User: The target is a DUF547 domain-containing protein from Bacteroidota.

Target sequence: MTLFLNILFQLIVSSSTLTDYDINYENNNKEIHALWNTILQSHVDPNGNVNYQNLKSNSADFEDYLQILSNTKPSQLNSENAQIAFWINTYNAYTLKLIVDNYPVKSIKDIKKAWTTKFITIGTKFYSLNEIEHDILRTYNKPEIHFAINCASRSCPPLYNRAFSENQLDTQLKSVTSSFLNSRENLMISDKKLVVSKLFKWYSKDFKAAGGVIAFINTYSDEIIPKNIKIEYLPYNWELNE

Starting binder: MTDDDFDEVIDALDDVRALARENGEDPASLSAEGVVQFALENGGDLRASAFQFELFEELAESPELLQRFADYLAQ

The predicted pose of the binder on its target:
Amino acid sequence: MTLFLNILFQLIVSSSTLTDYDINYENNNKEIHALWNTILQSHVDPNGNVNYQNLKSNSADFEDYLQILSNTKPSQLNSENAQIAFWINTYNAYTLKLIVDNYPVKSIKDIKKAWTTKFITIGTKFYSLNEIEHDILRTYNKPEIHFAINCASRSCPPLYNRAFSENQLDTQLKSVTSSFLNSRENLMISDKKLVVSKLFKWYSKDFKAAGGVIAFINTYSDEIIPKNIKIEYLPYNWELNE
Amino acid sequence: MTDDDFDEVIDALDDVRALARENGEDPASLSAEGVVQFALENGGDLRASAFQFELFEELAESPELLQRFADYLAQ
Repeated sequence: MTLFLNILFQLIVSSSTLTDYDINYENNNKEIHALWNTILQSHVDPNGNVNYQNLKSNSADFEDYLQILSNTKPSQLNSENAQIAFWINTYNAYTLKLIVDNYPVKSIKDIKKAWTTKFITIGTKFYSLNEIEHDILRTYNKPEIHFAINCASRSCPPLYNRAFSENQLDTQLKSVTSSFLNSRENLMISDKKLVVSKLFKWYSKDFKAAGGVIAFINTYSDEIIPKNIKIEYLPYNWELNE
Repeated sequence: MTDDDFDEVIDALDDVRALARENGEDPASLSAEGVVQFALENGGDLRASAFQFELFEELAESPELLQRFADYLAQ
């Protein structure tokens, strides 16, 4: 009785520390990406343009989210979709961190070893952006993931201004894929040719299970793309997505 | 293309050579041009960024740049 009351009294006296920990622990186990959604809504417009200067100046919530990611054990998430959402959000958040830490910068290309440096801490492991993309995300065999990860450049898929979530993942992947493929910046028909993002050139093997690049595009595009159309590729604009 | 860009390409070469070996090619027999061409033909199986793919494309399209890269590798 006396020891139990003393423990309870210490918890009450230290309530900001222990209560904050308990609240944060509960939030981390139920909806770890809620803060990320708030950050995206505050700093990213519906077209995926990022206010990097404002994010750099108001980074406290962003740093808190990166800590939430680092304290998450992705193998213990409840489903494959929870894991995919975690890794997409991690890729995009750490791409923003890379830019913010080097801001002002004209392009992610101007950051030495941007994709190969292992600067991403999840638990006790260090990851590069390339490792997350190739060793984790691409292994799920969902080509729509290519349209959900952002490389901080005008020609890459726009940064989605909502957090990906387990329960909305499939709808969100279809939405960002459809949005990308129905933007004239990424796909157009000109002079009886399909002019399309270089993502389809570089990652063409990932679309084979969907019946190839044209078949995949026809799943999402409002335009009807002829099976035997000549394909050309847009130049890739590496300017910062701000 | 800068020396830092060449270093980006070099970071991908271990994966290119490993993939060449898996495909039954001797990676030691590939010239600089051969390695670059192999990377572009097999790119979907590489752990390469979009930027690394662009650098492989630039190397493949410029004999002068490819020679500079070969010289850089030999240092």

Reply: All structures and binding effects here are model predictions, so experiments might show something different.

User: What does G44S+L46S+F51L+F53L do to the binder?

Reply: It gives a large predicted loss. In the starting design, G44's backbone hydrogen-bonds to target R138, and L46 is only at the fringe. F51 rests against target K109, W115 and W238, and F53 against W202 and Y203. The mutant has no reliable placement, so no single mutation can be blamed. The starting design remains the template.

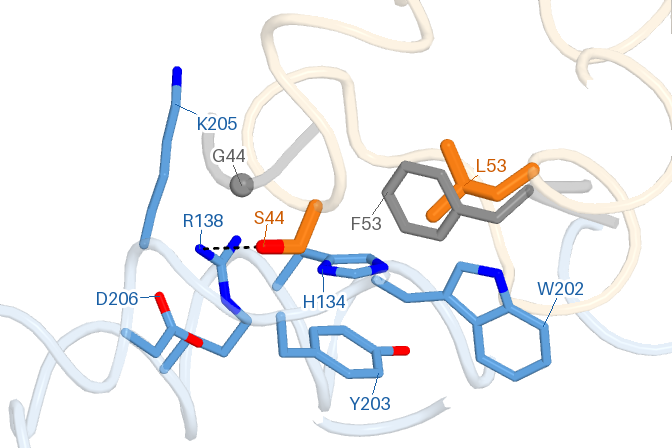
G44S and F53L near target R138, W202 and Y203, with old side chains gray, new ones orange and target residues blue. The close-ups each come from a single predicted structure, whose polar contacts are dashed; the description keeps to bonds found in a majority of the models.

User: And G44N+F51E+E57W?

Reply: This is also a large predicted loss. The template's E57 forms salt bridges with target K198 and K201, which tryptophan cannot do, and F51E puts a charge where a ring meets target tryptophans. Either could hurt, but the docking is too uncertain to tell.

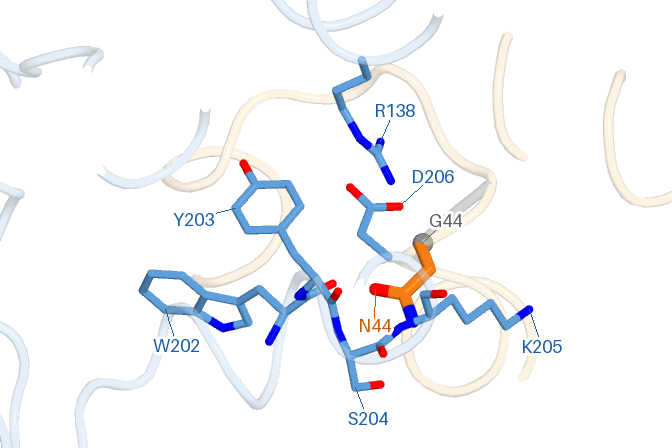
G44N, laid onto the template's pose, near target R138, Y203 and K205.

User: How does A48L+E54D+E57D fare?

Reply: It brings a predicted gain and becomes the template. Binder D54 keeps the hydrogen bond to target W238, adds a salt bridge to K198 and lies against W202. D57 still engages target K201 and W202, though no longer K198. L48 retains the backbone bond to target H134, while binder D4 and E8 lose their hold on target K112 and K113. The shorter acids may fit this lysine-edged aromatic patch better, but neither is tested alone.

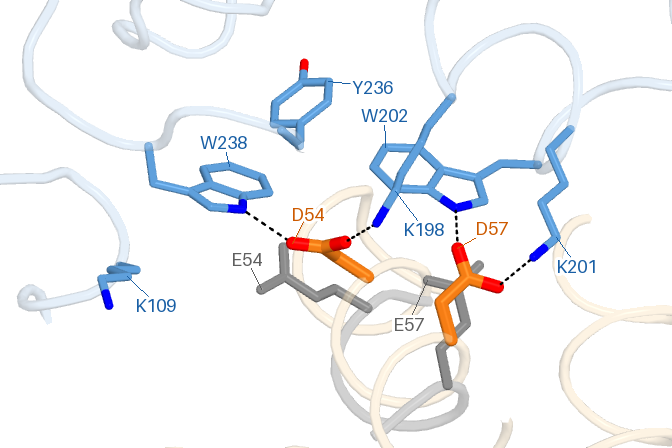
E54D and E57D among target K198, K201, W202 and W238.

User: What about E8K+L48Y+F51Y+F53L?

Reply: The predicted loss is large, and the contacts do little to explain it. Binder Y48, Y51 and L53 keep the partners of the residues they replace. Position 8 merely goes from grazing target K113 to grazing K109, although a positive charge may be unwelcome near these lysines.

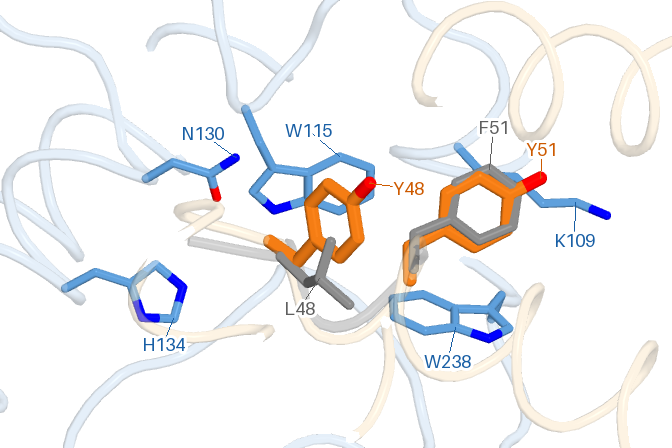
F51Y and L48Y near target K109, W115, H134 and W238.

User: What happens with A50V+F51A+D57Y?

Reply: A large loss is predicted. Binder V50 touches more than alanine does, adding target W115, C151 and Y203. However, A51 no longer reaches target K109, and Y57 gives up the salt bridge to K201, bonding to its backbone instead. The smaller side chain at 51 and the missing charge may outweigh the extra packing.

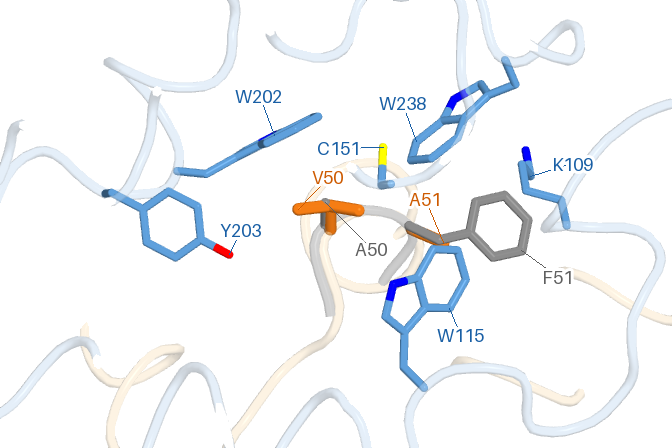
A50V and F51A near target K109, W115, C151, W202 and W238.

User: And L48H+A50L+D54V?

Reply: This mutant shows a large predicted loss, and its pose shifts. Binder H48 keeps the backbone bond to target H134, but L50 loses W238 and touches only W202. V54 cannot make aspartate's salt bridge to target K198 or its hydrogen bond to W238. Leucine may be too bulky at 50, though the lost acid could matter as much.

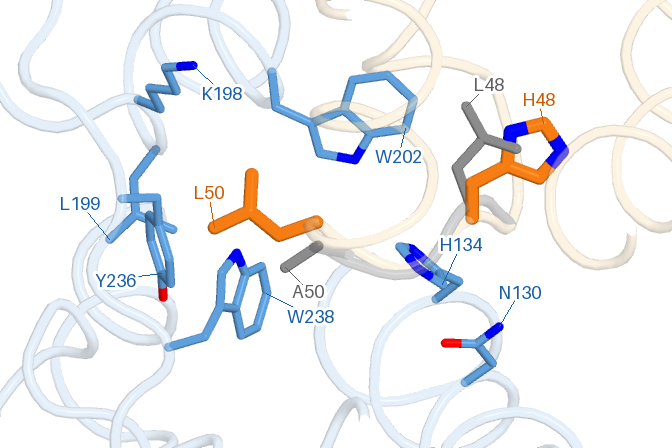
A50L and L48H near target H134, W202 and W238.

User: What does G44E+F51I+E61D give?

Reply: It gives a predicted loss. Binder E44 adds a salt bridge to target R138 and contact with Y203 and K205, but comes close to the negatively charged D206. I51 keeps phenylalanine's partners, while the shorter D61 drops the salt bridge to target K201. Repulsion and lost reach are both plausible costs.

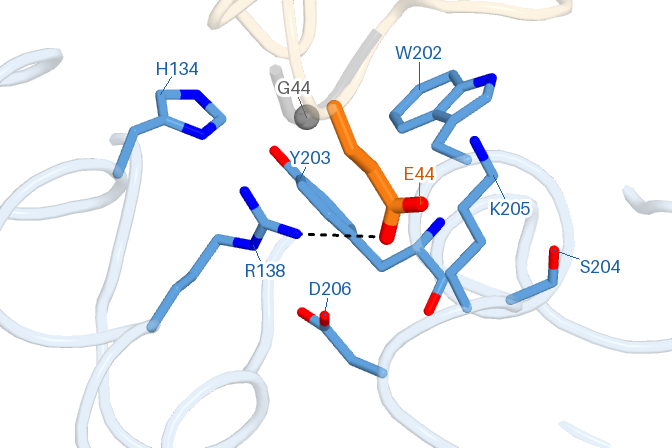
G44E near target R138, Y203, K205 and D206.

User: How about A39M+F53L+D54A?

Reply: Again the prediction is a loss. Binder position 39 stays off the interface, and L53 still meets target W202 and Y203. A54 retains only W202, giving up the bonds to target K198 and W238, and binder A50 slips off W238 too. That suggests the carboxylate at 54 is useful, although F53L may contribute.

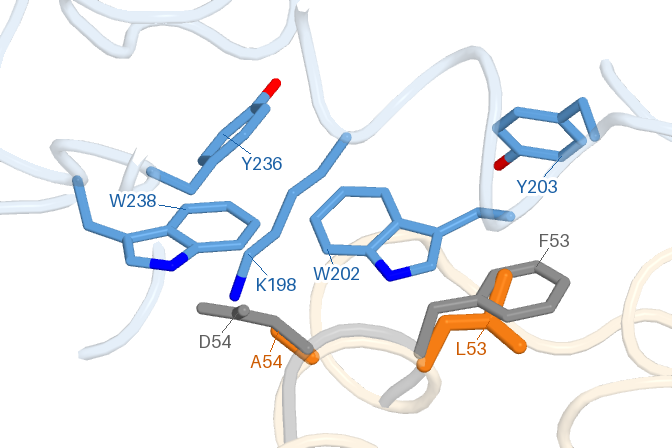
D54A and F53L near target K198, W202, Y203 and W238.

User: What comes of D15E+F51E+D57E?

Reply: The result is a large predicted loss. Binder position 15 stays out of contact, and E57 actually adds a salt bridge to target K198. E51 has the same neighbours as phenylalanine, but that puts a carboxylate against target W115 and W238. Partly burying this charge is the likeliest cost, even with target K109 nearby.

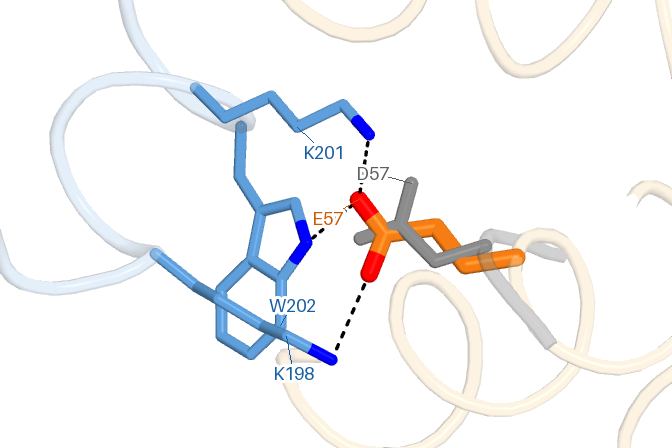
D57E beside target K198, K201 and W202.

User: And R47K+A50P+F51L+F69L?

Reply: A gain is predicted, making this the new template. Binder K47 preserves arginine's contacts with target N130 and H134 and its salt bridge to D135. P50 lies against target W115, where alanine meets W202 and W238. L51 keeps phenylalanine's partners, and position 69 stays off the interface. Binder D57 also picks up target K198. Proline often suits the start of a helix and stacks well on tryptophan, which may help, but the credit is shared.

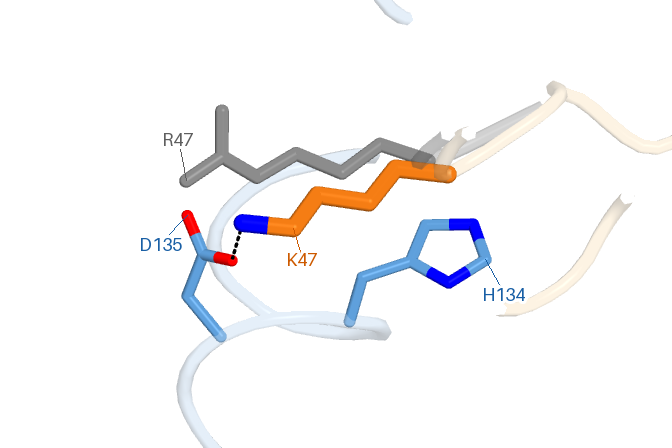
R47K beside target H134 and D135.

User: What does G44S+L46S+F53L do on this template?

Reply: It leads to a predicted loss. Binder S44 keeps the backbone bond to target R138 and adds Y203, while position 46 has no lasting contact either way. L53 holds target W202 but loses Y203, and binder D57 loses its bridge to K198. Leucine may cover the aromatic pair less well than phenylalanine, though the serines could also be responsible.

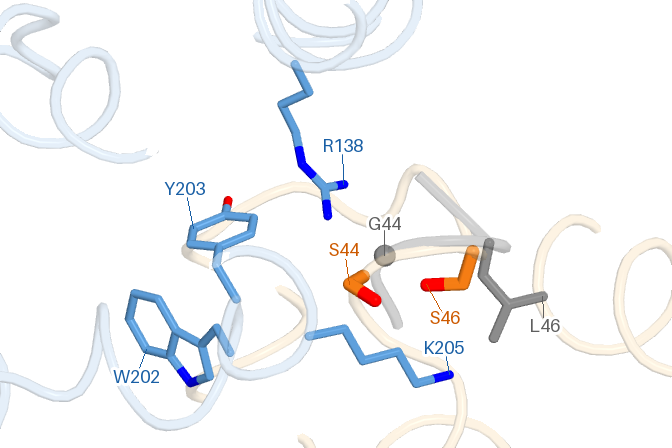
G44S and L46S near target R138, W202, Y203 and K205.

User: How does G44A+L48Q+F53Y compare?

Reply: It comes out as a predicted loss. Binder A44 lacks glycine's backbone bond to target R138, whereas Q48 and Y53 keep the existing partners. Salt bridges from binder D11 to target K113 and from D57 to K198 also disappear. These missing polar links may explain the result.

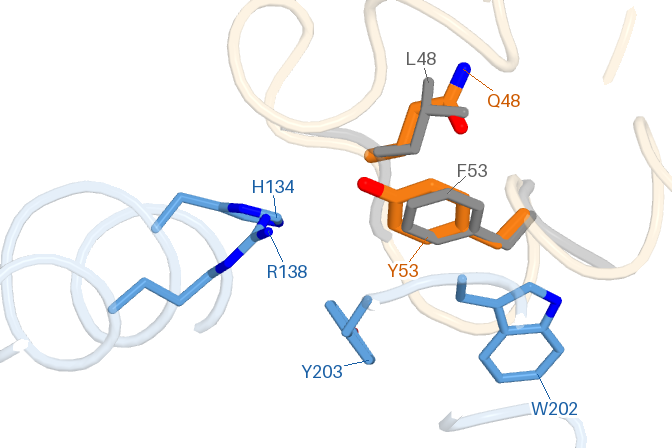
F53Y and L48Q near target H134, R138, W202 and Y203.

User: What about D15E+E25V+G43A?

Reply: This mutant makes a predicted gain and takes over as the template. Binder positions 15 and 25 stay away from the target. A43 sets a methyl group against target W202, where glycine makes no steady contact, and binder P50 now reaches W238. Added packing and alanine's preference for helices are plausible reasons, though the distant mutations may contribute.

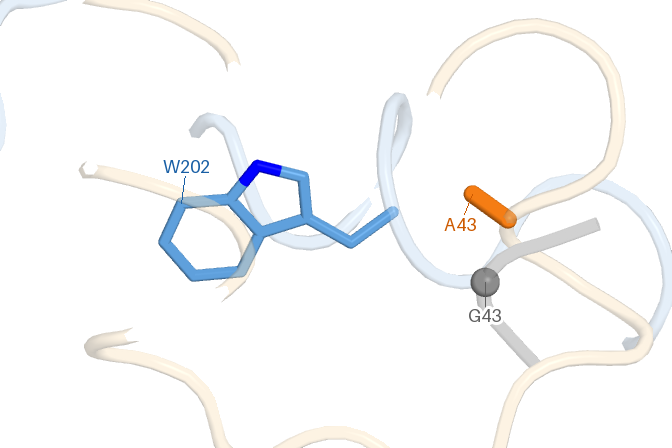
G43A beside target W202.

User: And E8Q+F53E+D54P?

Reply: The model predicts a large loss and cannot place the binder with confidence. Binder E8 is peripheral in the template. F53E puts a charge where a ring covers target W202 and Y203, while D54P removes the acid that bonds to K198 and W238 and may distort the binder's helix. Either could be disruptive.

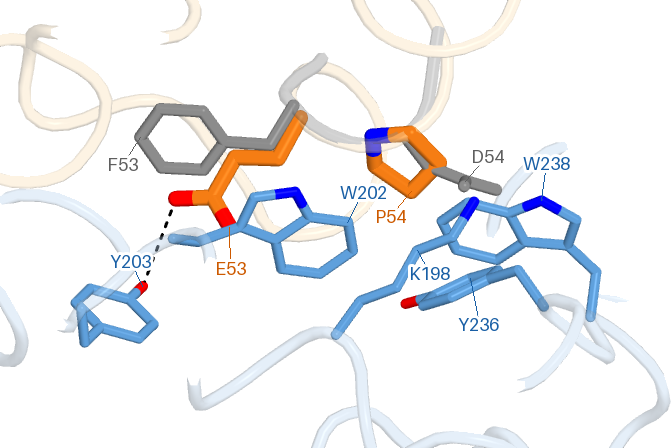
D54P and F53E near target K198, W202, Y203 and W238.

User: What is the effect of D11T+D45K+L48Y?

Reply: It is a large predicted loss. Binder D11 and D45 form salt bridges with target K113 and K205, and neither replacement stays in contact. Y48 keeps the backbone bond to target H134, but binder A43 leaves W202. Removing acids that face lysines, and reversing one charge, probably accounts for much of this.

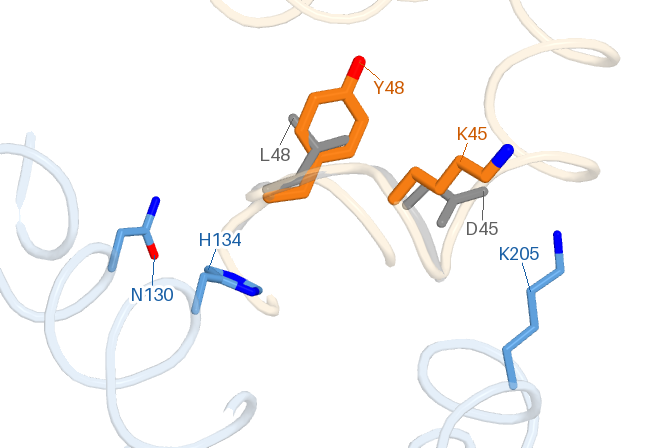
L48Y and D45K near target N130, H134 and K205.

User: Which design is best overall, and what does this target want?

Reply: The best is the template carrying A48L+E54D+E57D, R47K+A50P+F51L+F69L and D15E+E25V+G43A. It has a confidently modelled interface and a large predicted gain over the start.

Final binder: MTDDDFDEVIDALDEVRALARENGVDPASLSAEGVVQFALENAGDLKLSPLQFDLFDELAESPELLQRLADYLAQ

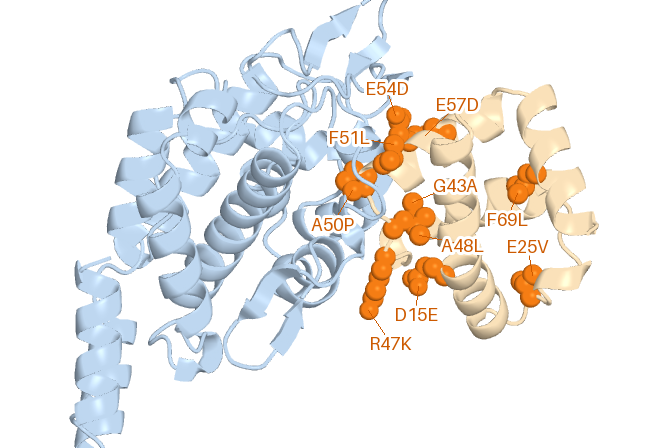
The final complex, with the target pale blue, the binder pale orange and side chains that differ from the start as orange spheres.

The predictions favor a nonpolar centre against the target's aromatic residues. Binder A43 touches W202, P50 meets W115, W202 and W238, L51 lies against K109, W115 and W238, and F53 covers W202 and Y203. That means compact side chains at 43 and 50, a sizeable hydrophobic one at 51, and phenylalanine at 53.

Around this centre, they favor acids facing the target's lysines. Binder D54 and D57 engage K198 and K201 and hydrogen-bond to W238 and W202, while D45 pairs with K205 and D11 with K113. A positive residue belongs at binder 47, opposite target D135. Binder G44 and L48 bond through their backbones to target R138 and H134, and every mutant that replaces that glycine is a predicted loss.

The predictions argue against charge at binder 51 or 53, removing the acid at 54 or 57, and reversing the charge at 45. Because the mutations come in groups, these preferences are inferences about each position.